Shaping a minibinder against a VapC family toxin

A methionine on one of the target's helices stands out in the site studied here, its flexible, sulfur-bearing side chain offering a nonpolar surface for a binder to settle against. The target is a type II toxin-antitoxin system VapC family toxin from Sphingomonadales, and the binder is a 63-residue helical miniprotein. All structures and binding outcomes described here are computed predictions, not measurements.

The target sequence is: MSRVFDASAVLALLNNEKGAGKAASLIAGSSLSAVKAIEVQQKLIDVGMEAVAAETMLASLGLHITPFDAQQASIAASLRPIARQHRLSLADCACIALSRALQLPALSGDQAWKQISKEAGFTFDNVRR

The starting binder sequence is: SYRVLIRSLIRYAEEGHPFLTPETIEFLIRRLEKIVEGDEELEEMVRELERKTEERKEIEARQ

Here is the predicted structure of the unmutated complex.
Amino acid sequence: MSRVFDASAVLALLNNEKGAGKAASLIAGSSLSAVKAIEVQQKLIDVGMEAVAAETMLASLGLHITPFDAQQASIAASLRPIARQHRLSLADCACIALSRALQLPALSGDQAWKQISKEAGFTFDNVRR
Amino acid sequence: SYRVLIRSLIRYAEEGHPFLTPETIEFLIRRLEKIVEGDEELEEMVRELERKTEERKEIEARQ
Repeated sequence: MSRVFDASAVLALLNNEKGAGKAASLIAGSSLSAVKAIEVQQKLIDVGMEAVAAETMLASLGLHITPFDAQQASIAASLRPIARQHRLSLADCACIALSRALQLPALSGDQAWKQISKEAGFTFDNVRR
Repeated sequence: SYRVLIRSLIRYAEEGHPFLTPETIEFLIRRLEKIVEGDEELEEMVRELERKTEERKEIEARQ
């Protein structure tokens, strides 16, 4: 039941938000784009964690942090019309590219991804439902 | 390092943290117990973290 985690799904677990239980049940053995790992660690630092502690905390969750490569770059680049129209960040495109490359659902709390998932070619899984 | 992480979590449990709740720290403790297995010093630090987290939960339940 592996997923590709968006940063919002990781943070829902860590902040005990709605969906934390679902995220906890799925996180071990799932994947996180290295680009999204930046976003998660920066949020932890913003709330007062030392950088080494934030890195170590993320590593403790059991995610595969997947390097960003040329195949993923090509997929992410192909999303440009959708990203422009829906204001997807580069990190969002990296997450969706990994979801497509692995053919695994993207787990996210961002409801806007539901609207674009068919056009962008990935399966959206709502962490809050 | 896990030493730095566990020390930080102990401090958060002692002081309270608006983001890293006792429930979140309890989830981390279960993973940390497996990760630190075999390292007596880190195992003791995880036990201290567990005690501090339980104390924090009791404080918050009274509020």

That methionine, M57, meets binder residues L5, L20 and L28 in the starting design. The binder's first helix runs along target M49, A53 and T56, the following loop sets F19 against target L14, N15, L44 and V47, and the second helix reaches from target L13 and L14 to S60 and L61. Mutations always refer to the binder, and each mutant is made from the best design so far.

The first mutant, Y2Q/L5H/Y12F, alters the first helix, where Y2 rests on target T56, L5 on A53, T56 and M57, and Y12 on M49. These mutations make predicted binding about the same, and the starting design stays. Q2 adds a hydrogen bond to target S60, H5 gives up A53, and F12 reaches V47 as well as M49. The gains and losses may simply cancel.

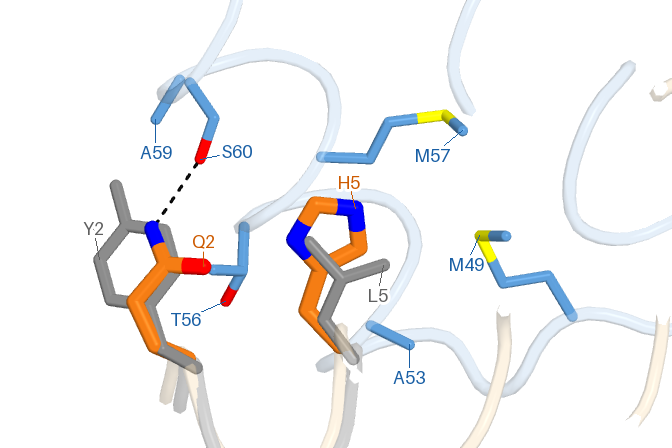
L5H and Y2Q, with old side chains in gray and new ones in orange, beside target residues in blue, including A53, T56, M57 and S60. These views use one predicted model apiece and draw its polar contacts as dashes; some don't hold up in repeat predictions, and the text doesn't count them.

F19Y/L28F adds a hydroxyl to the loop ring that lies against target L14, N15, L44 and V47, and enlarges a leucine touching M57. The starting design is predicted to remain the better binder. F28 spreads over target L14, M57 and L61, but Y19 holds only N15 and V47. A hydroxyl probably suits the leucine-lined pocket poorly, although the bulk of F28 could also contribute.

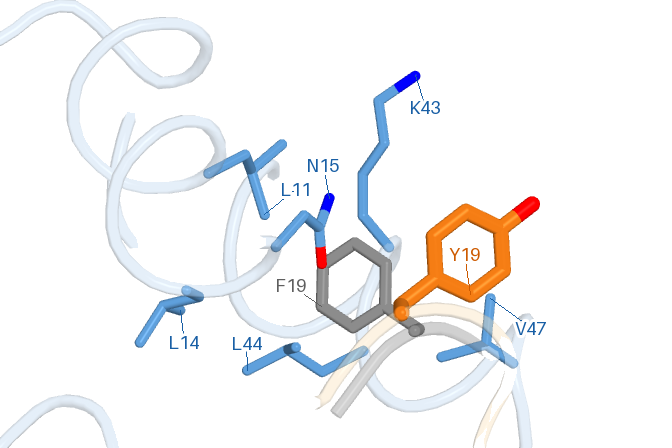
F19Y among target L11, L14, N15, K43, L44 and V47.

In L20I/F27W, the original leucine contacts target M49 and M57, and the phenylalanine contacts target L13 and A24. With this pair, modelled binding comes out stronger than for the starting design, and both mutations are carried forward. W27 extends to target I27 and L61, I20 retains only M57, and binder F19 picks up target L11 and K43. The larger indole plausibly covers this hydrophobic patch more fully, though its effect is not isolated.

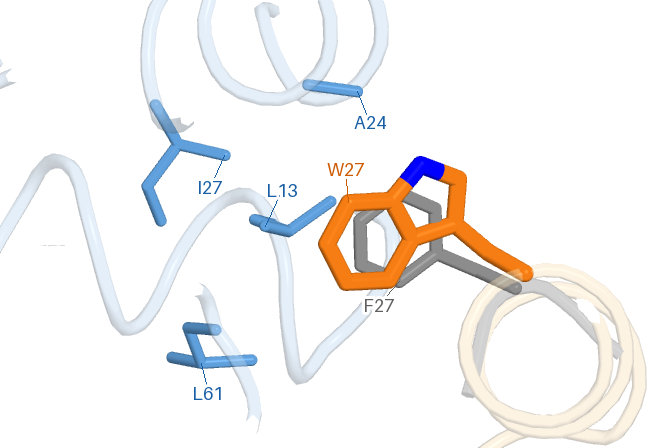
F27W beside target L13, A24, I27 and L61.

L5G/S8E/P18G removes the leucine lying on target A53, T56 and M57, and replaces a serine and a proline that only graze A53 and N15, respectively. The combination weakens predicted binding and is set aside. E8 meets target E50, V52 and A53, but G5 makes little contact, and binder S1 and H17 lose their hydrogen bonds to the target. The glycines probably cost both packing and backbone rigidity.

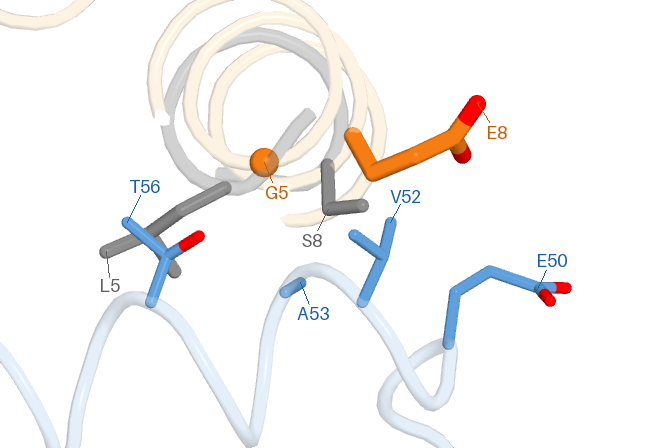
L5G and S8E near target E50, V52, A53 and T56, with the old binder laid onto the new pose.

F19E/I20L puts a carboxylate in place of the ring surrounded by target L11, L14, N15, K43, L44 and V47, and restores leucine beside M57. The best design so far is expected to bind better than this mutant and is retained. E19 forms a hydrogen bond with target N15 and touches V47 but leaves the leucines, while L20 still meets M57. A polar contact seems a poor exchange for a buried aromatic ring.

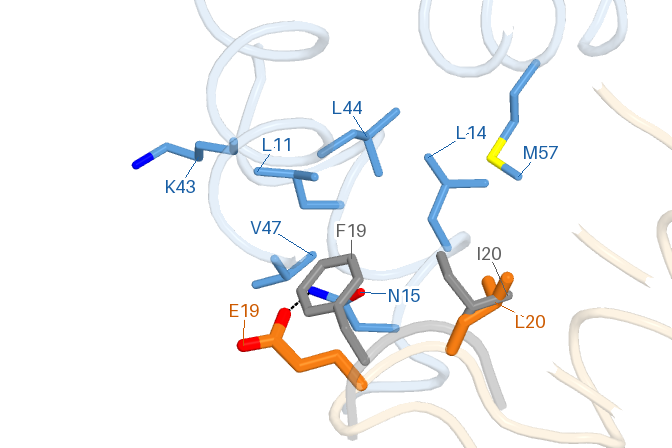
F19E and I20L with target residues including L14, N15, V47 and M57.

In S8K/L9I/R31G, the serine and leucine being replaced merely brush target A53 and M57, whereas R31 lies on target L61 and donates hydrogen bonds to the backbone of S60 and L61. Computed binding comes out far weaker than for the best design so far, and the mutant is dropped. It cannot be placed reliably on the target, so contacts offer no explanation. Losing the arginine and putting glycine into a helix are plausible causes.

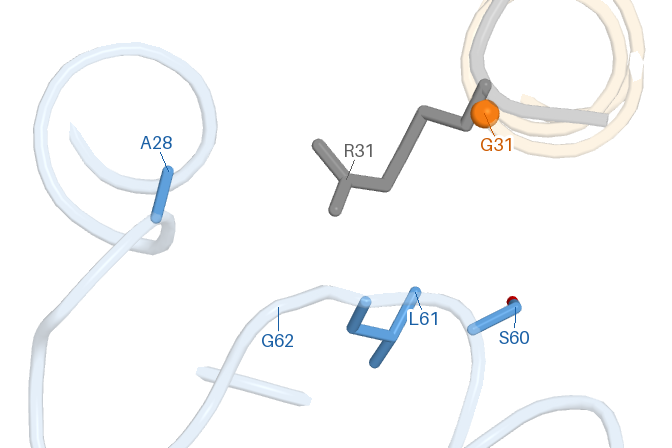
R31G near target A28, S60, L61 and G62, with the mutant laid onto the earlier design's pose.

F19H/E23A/T24Q changes the ring in the target's leucine-lined pocket, a glutamate at the edge of target N16, and a threonine hydrogen-bonded to the backbone of target L13 and L14. These mutations make predicted binding far weaker and are not kept. No dependable arrangement of the complex emerges. Histidine may be too polar for the pocket and glutamine too long for its place, but the effects cannot be separated.

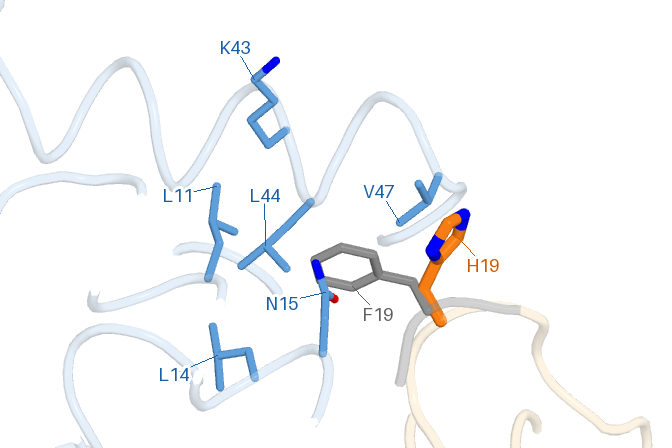
F19H among target L11, L14, N15, K43, L44 and V47.

S1D/W27F alters the N-terminal residue, which makes a backbone hydrogen bond to target T56, and the tryptophan covering target L13, A24, I27 and L61. The best design so far stays ahead in predicted binding. D1 preserves the hydrogen bond, whereas F27 falls short of target I27 and L61. This supports a role for the larger ring, although the new charge could matter too.

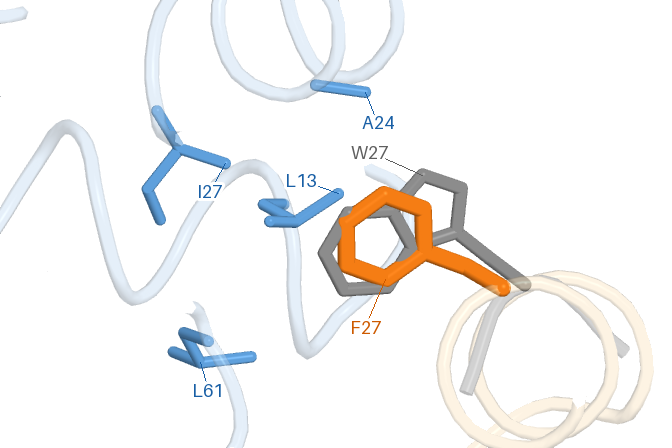
W27F beside target L13, A24, I27 and L61.

In Y12F/T21N/L28I, the tyrosine sits on target M49, the threonine skims L14, N15 and N16, and the leucine now only grazes M57, S60 and L61. Modelled binding comes out stronger than for the best design so far, and all three mutations are adopted. F12 keeps target M49, N21 bonds to the backbone of N15, and I28 settles on M57 as binder I20 withdraws from it. Either the new contacts or a less polar ring beside M49 could account for the gain.

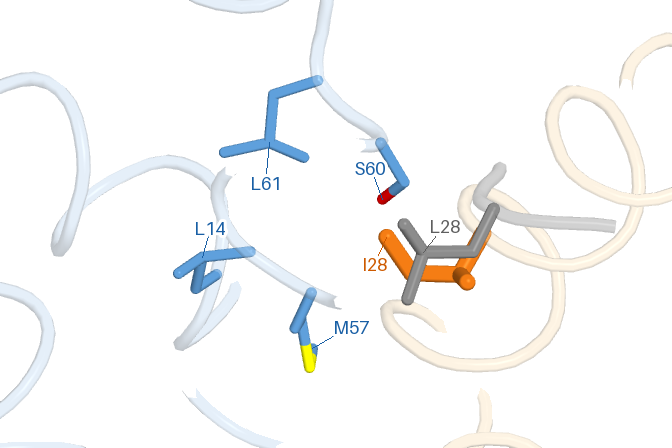
L28I near target L14, M57, S60 and L61.

Y2H/L5V/T24N replaces the tyrosine on target T56, the leucine on T56 and M57, and the threonine that touches L14 and bonds to its backbone. The set makes computed binding far weaker and is rejected. H2 adds a hydrogen bond to target S60, V5 adds A53, and N24 adds N16, all while holding the earlier contacts. Binder N21 does lose its bond to target N15, but the contacts hardly explain so large a decline.

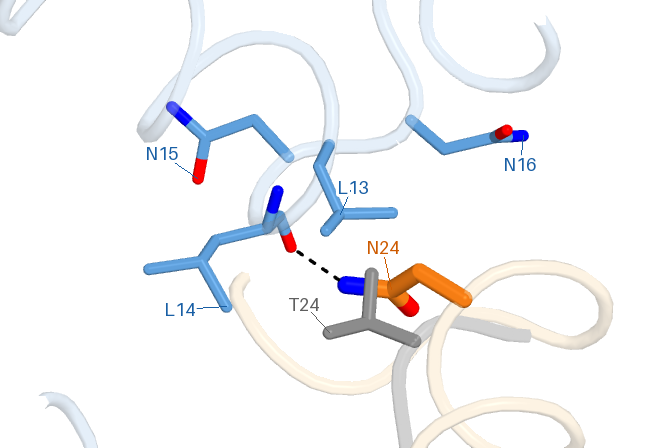
T24N beside target L13, L14, N15 and N16.

S1V/V4K/R31K changes the serine bonded to target T56, a valine on A53, and the arginine that lies along S60 and L61 and bonds to the S60 backbone. The best design so far is predicted to be by far the better binder. V1 and K4 both shift to target V52, the T56 bond disappears, and K31 scarcely engages S60 or L61. Lysine keeps the charge, so the shape and hydrogen bonding of arginine may be what counts, though the N-terminal changes could share the blame.

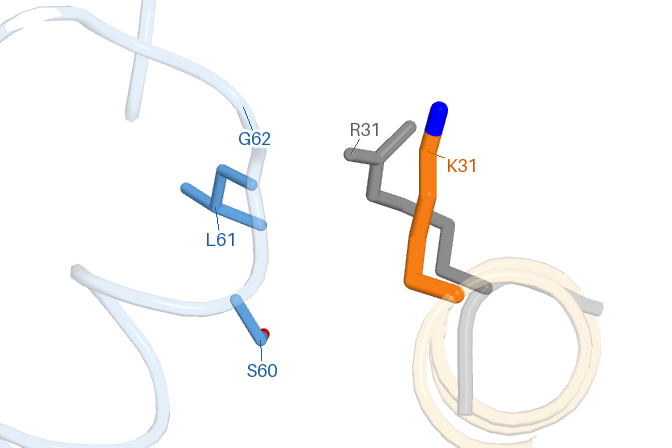
R31K beside target S60, L61 and G62.

Y2G/R11A/E23R removes the ring resting on target T56 and changes residues that lightly brush target G48 and N16. With these mutations, predicted binding comes out far weaker, and the best design so far stands. G2 hardly reaches target T56, A11 has no lasting contact, R23 remains peripheral, and binder F19 loses target L14. Lost packing and a floppier start to the first helix are likely contributors.

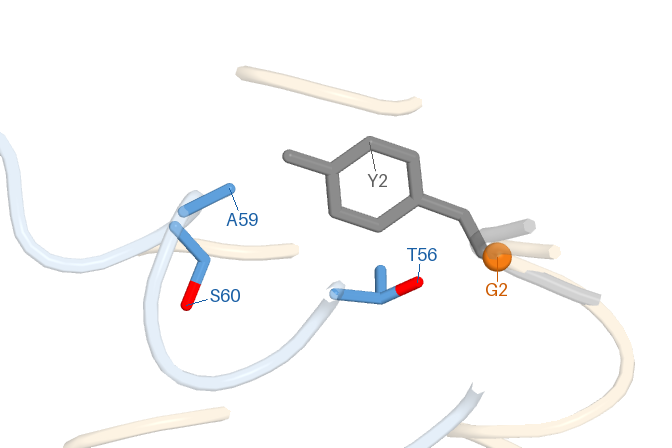
Y2G near target T56, A59 and S60.

I20L/N21T restores the original loop, replacing an isoleucine in faint contact with target L14, L44 and M57 and an asparagine bonded to the N15 backbone. The pair makes little difference to modelled binding and is not adopted. L20 regains target M57, while T21 gives up the hydrogen bond. Either packing offsets that loss or the bond is worth little.

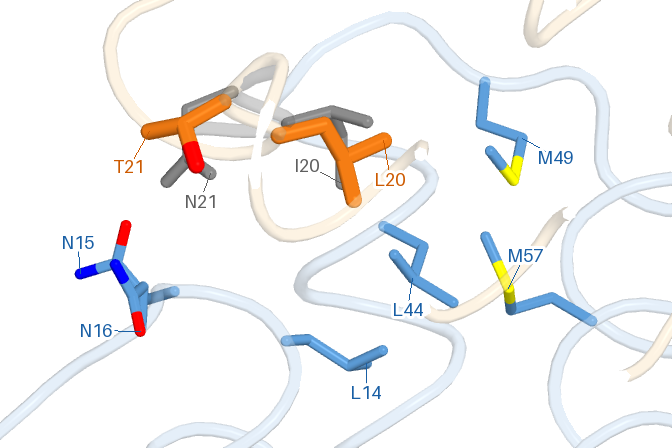
I20L and N21T with target residues including L14, N15, N16 and M57.

F12Y/N21T/W27F reverts the ring on target M49, the asparagine bonded to target N15, and the indole spanning target L13, A24, I27 and L61. The best design so far is expected to outperform this mutant and remains in place. Y12 still meets target M49, T21 has no stable contact, and F27 again misses target I27 and L61. Since N21T is tolerated in the preceding mutant, the aromatic changes are the likelier cause.

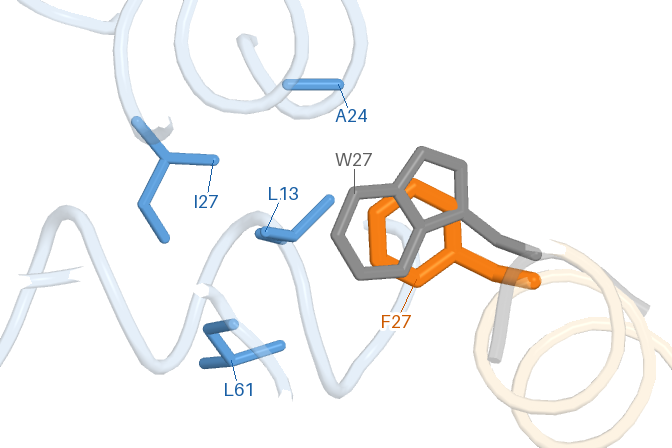
W27F with target L13, A24, I27 and L61.

V4A/I20L/T24V shortens the valine on target A53, changes the isoleucine loosely adjoining L14, L44 and M57, and swaps a methyl for the hydroxyl of the threonine bonded to the L14 backbone. Predicted binding comes out stronger, and this mutant becomes the best design so far. V24 lies against target L14 and N16, while L20 contacts L14 and M57 and makes a backbone-to-backbone hydrogen bond with L14. Binder H17 and N21 lose their hydrogen bonds to the target. Because I20L brings no net gain in its earlier combinations, it may need valine nearby to seat the loop closely.

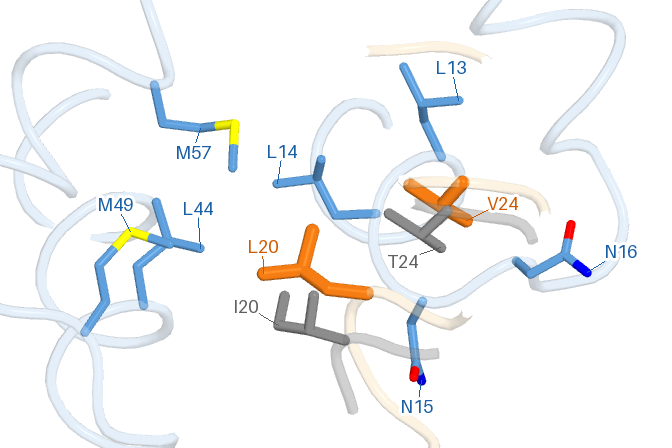
T24V and I20L with target residues including L14, N16 and M57.

E23P/E40P places prolines at a glutamate now hydrogen-bonded to target N16 and at another in the third helix with no persistent target contact. The mutant is predicted roughly to match the best design so far, which is kept. P23 only skims target N16, and P40 stays out of the interface. The lost bond appears dispensable, and proline is often tolerated near the start of a helix.

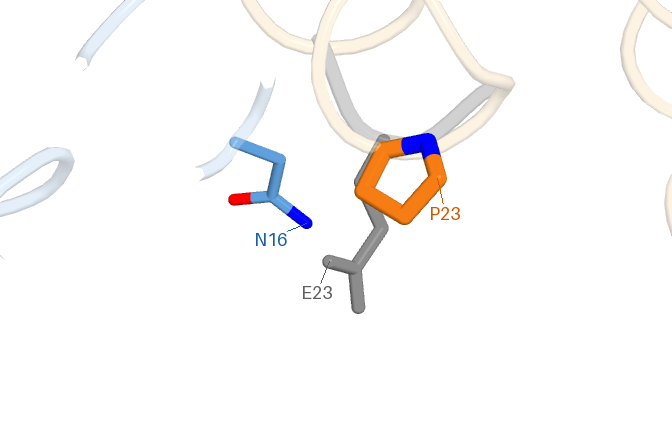
E23P beside target N16.

R11E/L32H changes two residues at the margin of the interface, in slight contact with target G48 and S60, respectively. The pair makes computed binding far weaker and is discarded. E11 makes no regular contact, and H32 rests on target S60 and hydrogen-bonds to it, but binder Y2 and R31 lose their own links to that serine. Histidine may displace more useful interactions, or the mutations may unsettle the binder's fold.

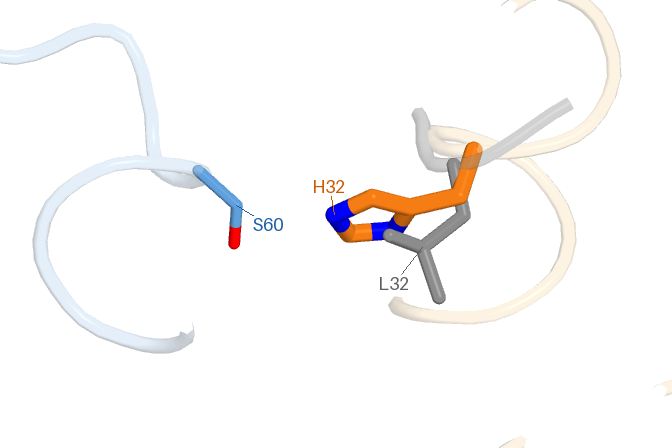
L32H beside target S60.

L9I/F12H/F19P replaces a leucine grazing target M49 and M57, the ring on target V47 and M49, and the ring in the leucine-lined pocket. With these mutations, predicted binding comes out far weaker than for the best design so far, and none is kept. The mutant's position on the target is too uncertain to assign contacts. Removing both phenylalanines probably strips away much of the nonpolar packing, and proline may also distort the loop.

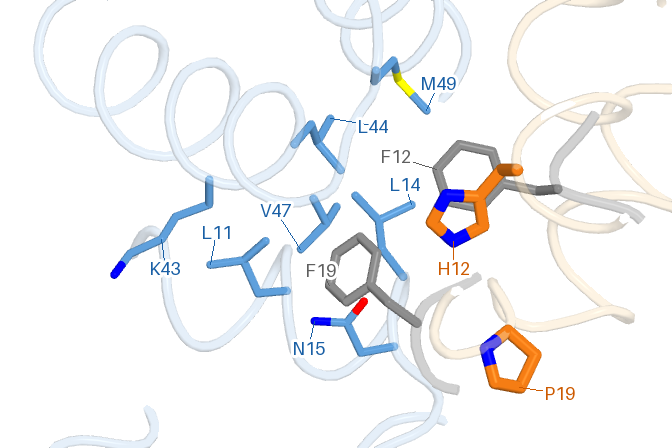
F19P and F12H with target residues including L11, L14, L44, V47 and M49.

The best design overall is the one produced by V4A/I20L/T24V. It differs from the start by V4A/Y12F/T21N/T24V/F27W/L28I, with position 20 back at leucine. Its interface is modelled with confidence, and it is predicted to bind far better than the starting design.

Its sequence is: SYRALIRSLIRFAEEGHPFLNPEVIEWIIRRLEKIVEGDEELEEMVRELERKTEERKEIEARQ

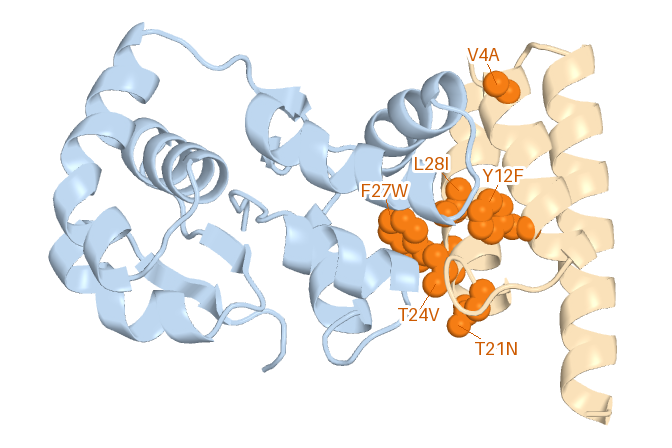
The whole final complex, with the target in pale blue, the binder in pale orange and the side chains that differ from the start as orange spheres.

Against this target, the predictions favor a largely hydrophobic face with aromatic anchors, although every mutant combines changes and the role of each position is therefore inferred. Binder position 19 is best served by phenylalanine, which fills the pocket of target L11, L14, N15, K43, L44 and V47. Position 27 favors tryptophan, large enough to span target L13, A24, I27 and L61. Around them, aliphatic L20, V24 and I28 cover target L14 and M57, while Y2, L5 and F12 of the first helix lie along target V47, M49, T56 and M57. Among the polar residues, R31 seems most worth keeping, for its hydrogen bond to the backbone of target S60.

The predictions argue against polar residues or proline at binder position 19, a smaller ring at 27, amide side chains at 24, glycine at 2, 5 or 31, and lysine at 31, as well as the pairing of glutamate at 11 with histidine at 32. Added side-chain hydrogen bonds are an unreliable guide to predicted binding, and the favored designs are those that fit nonpolar side chains closely to the target's leucines and methionines while engaging its exposed backbone.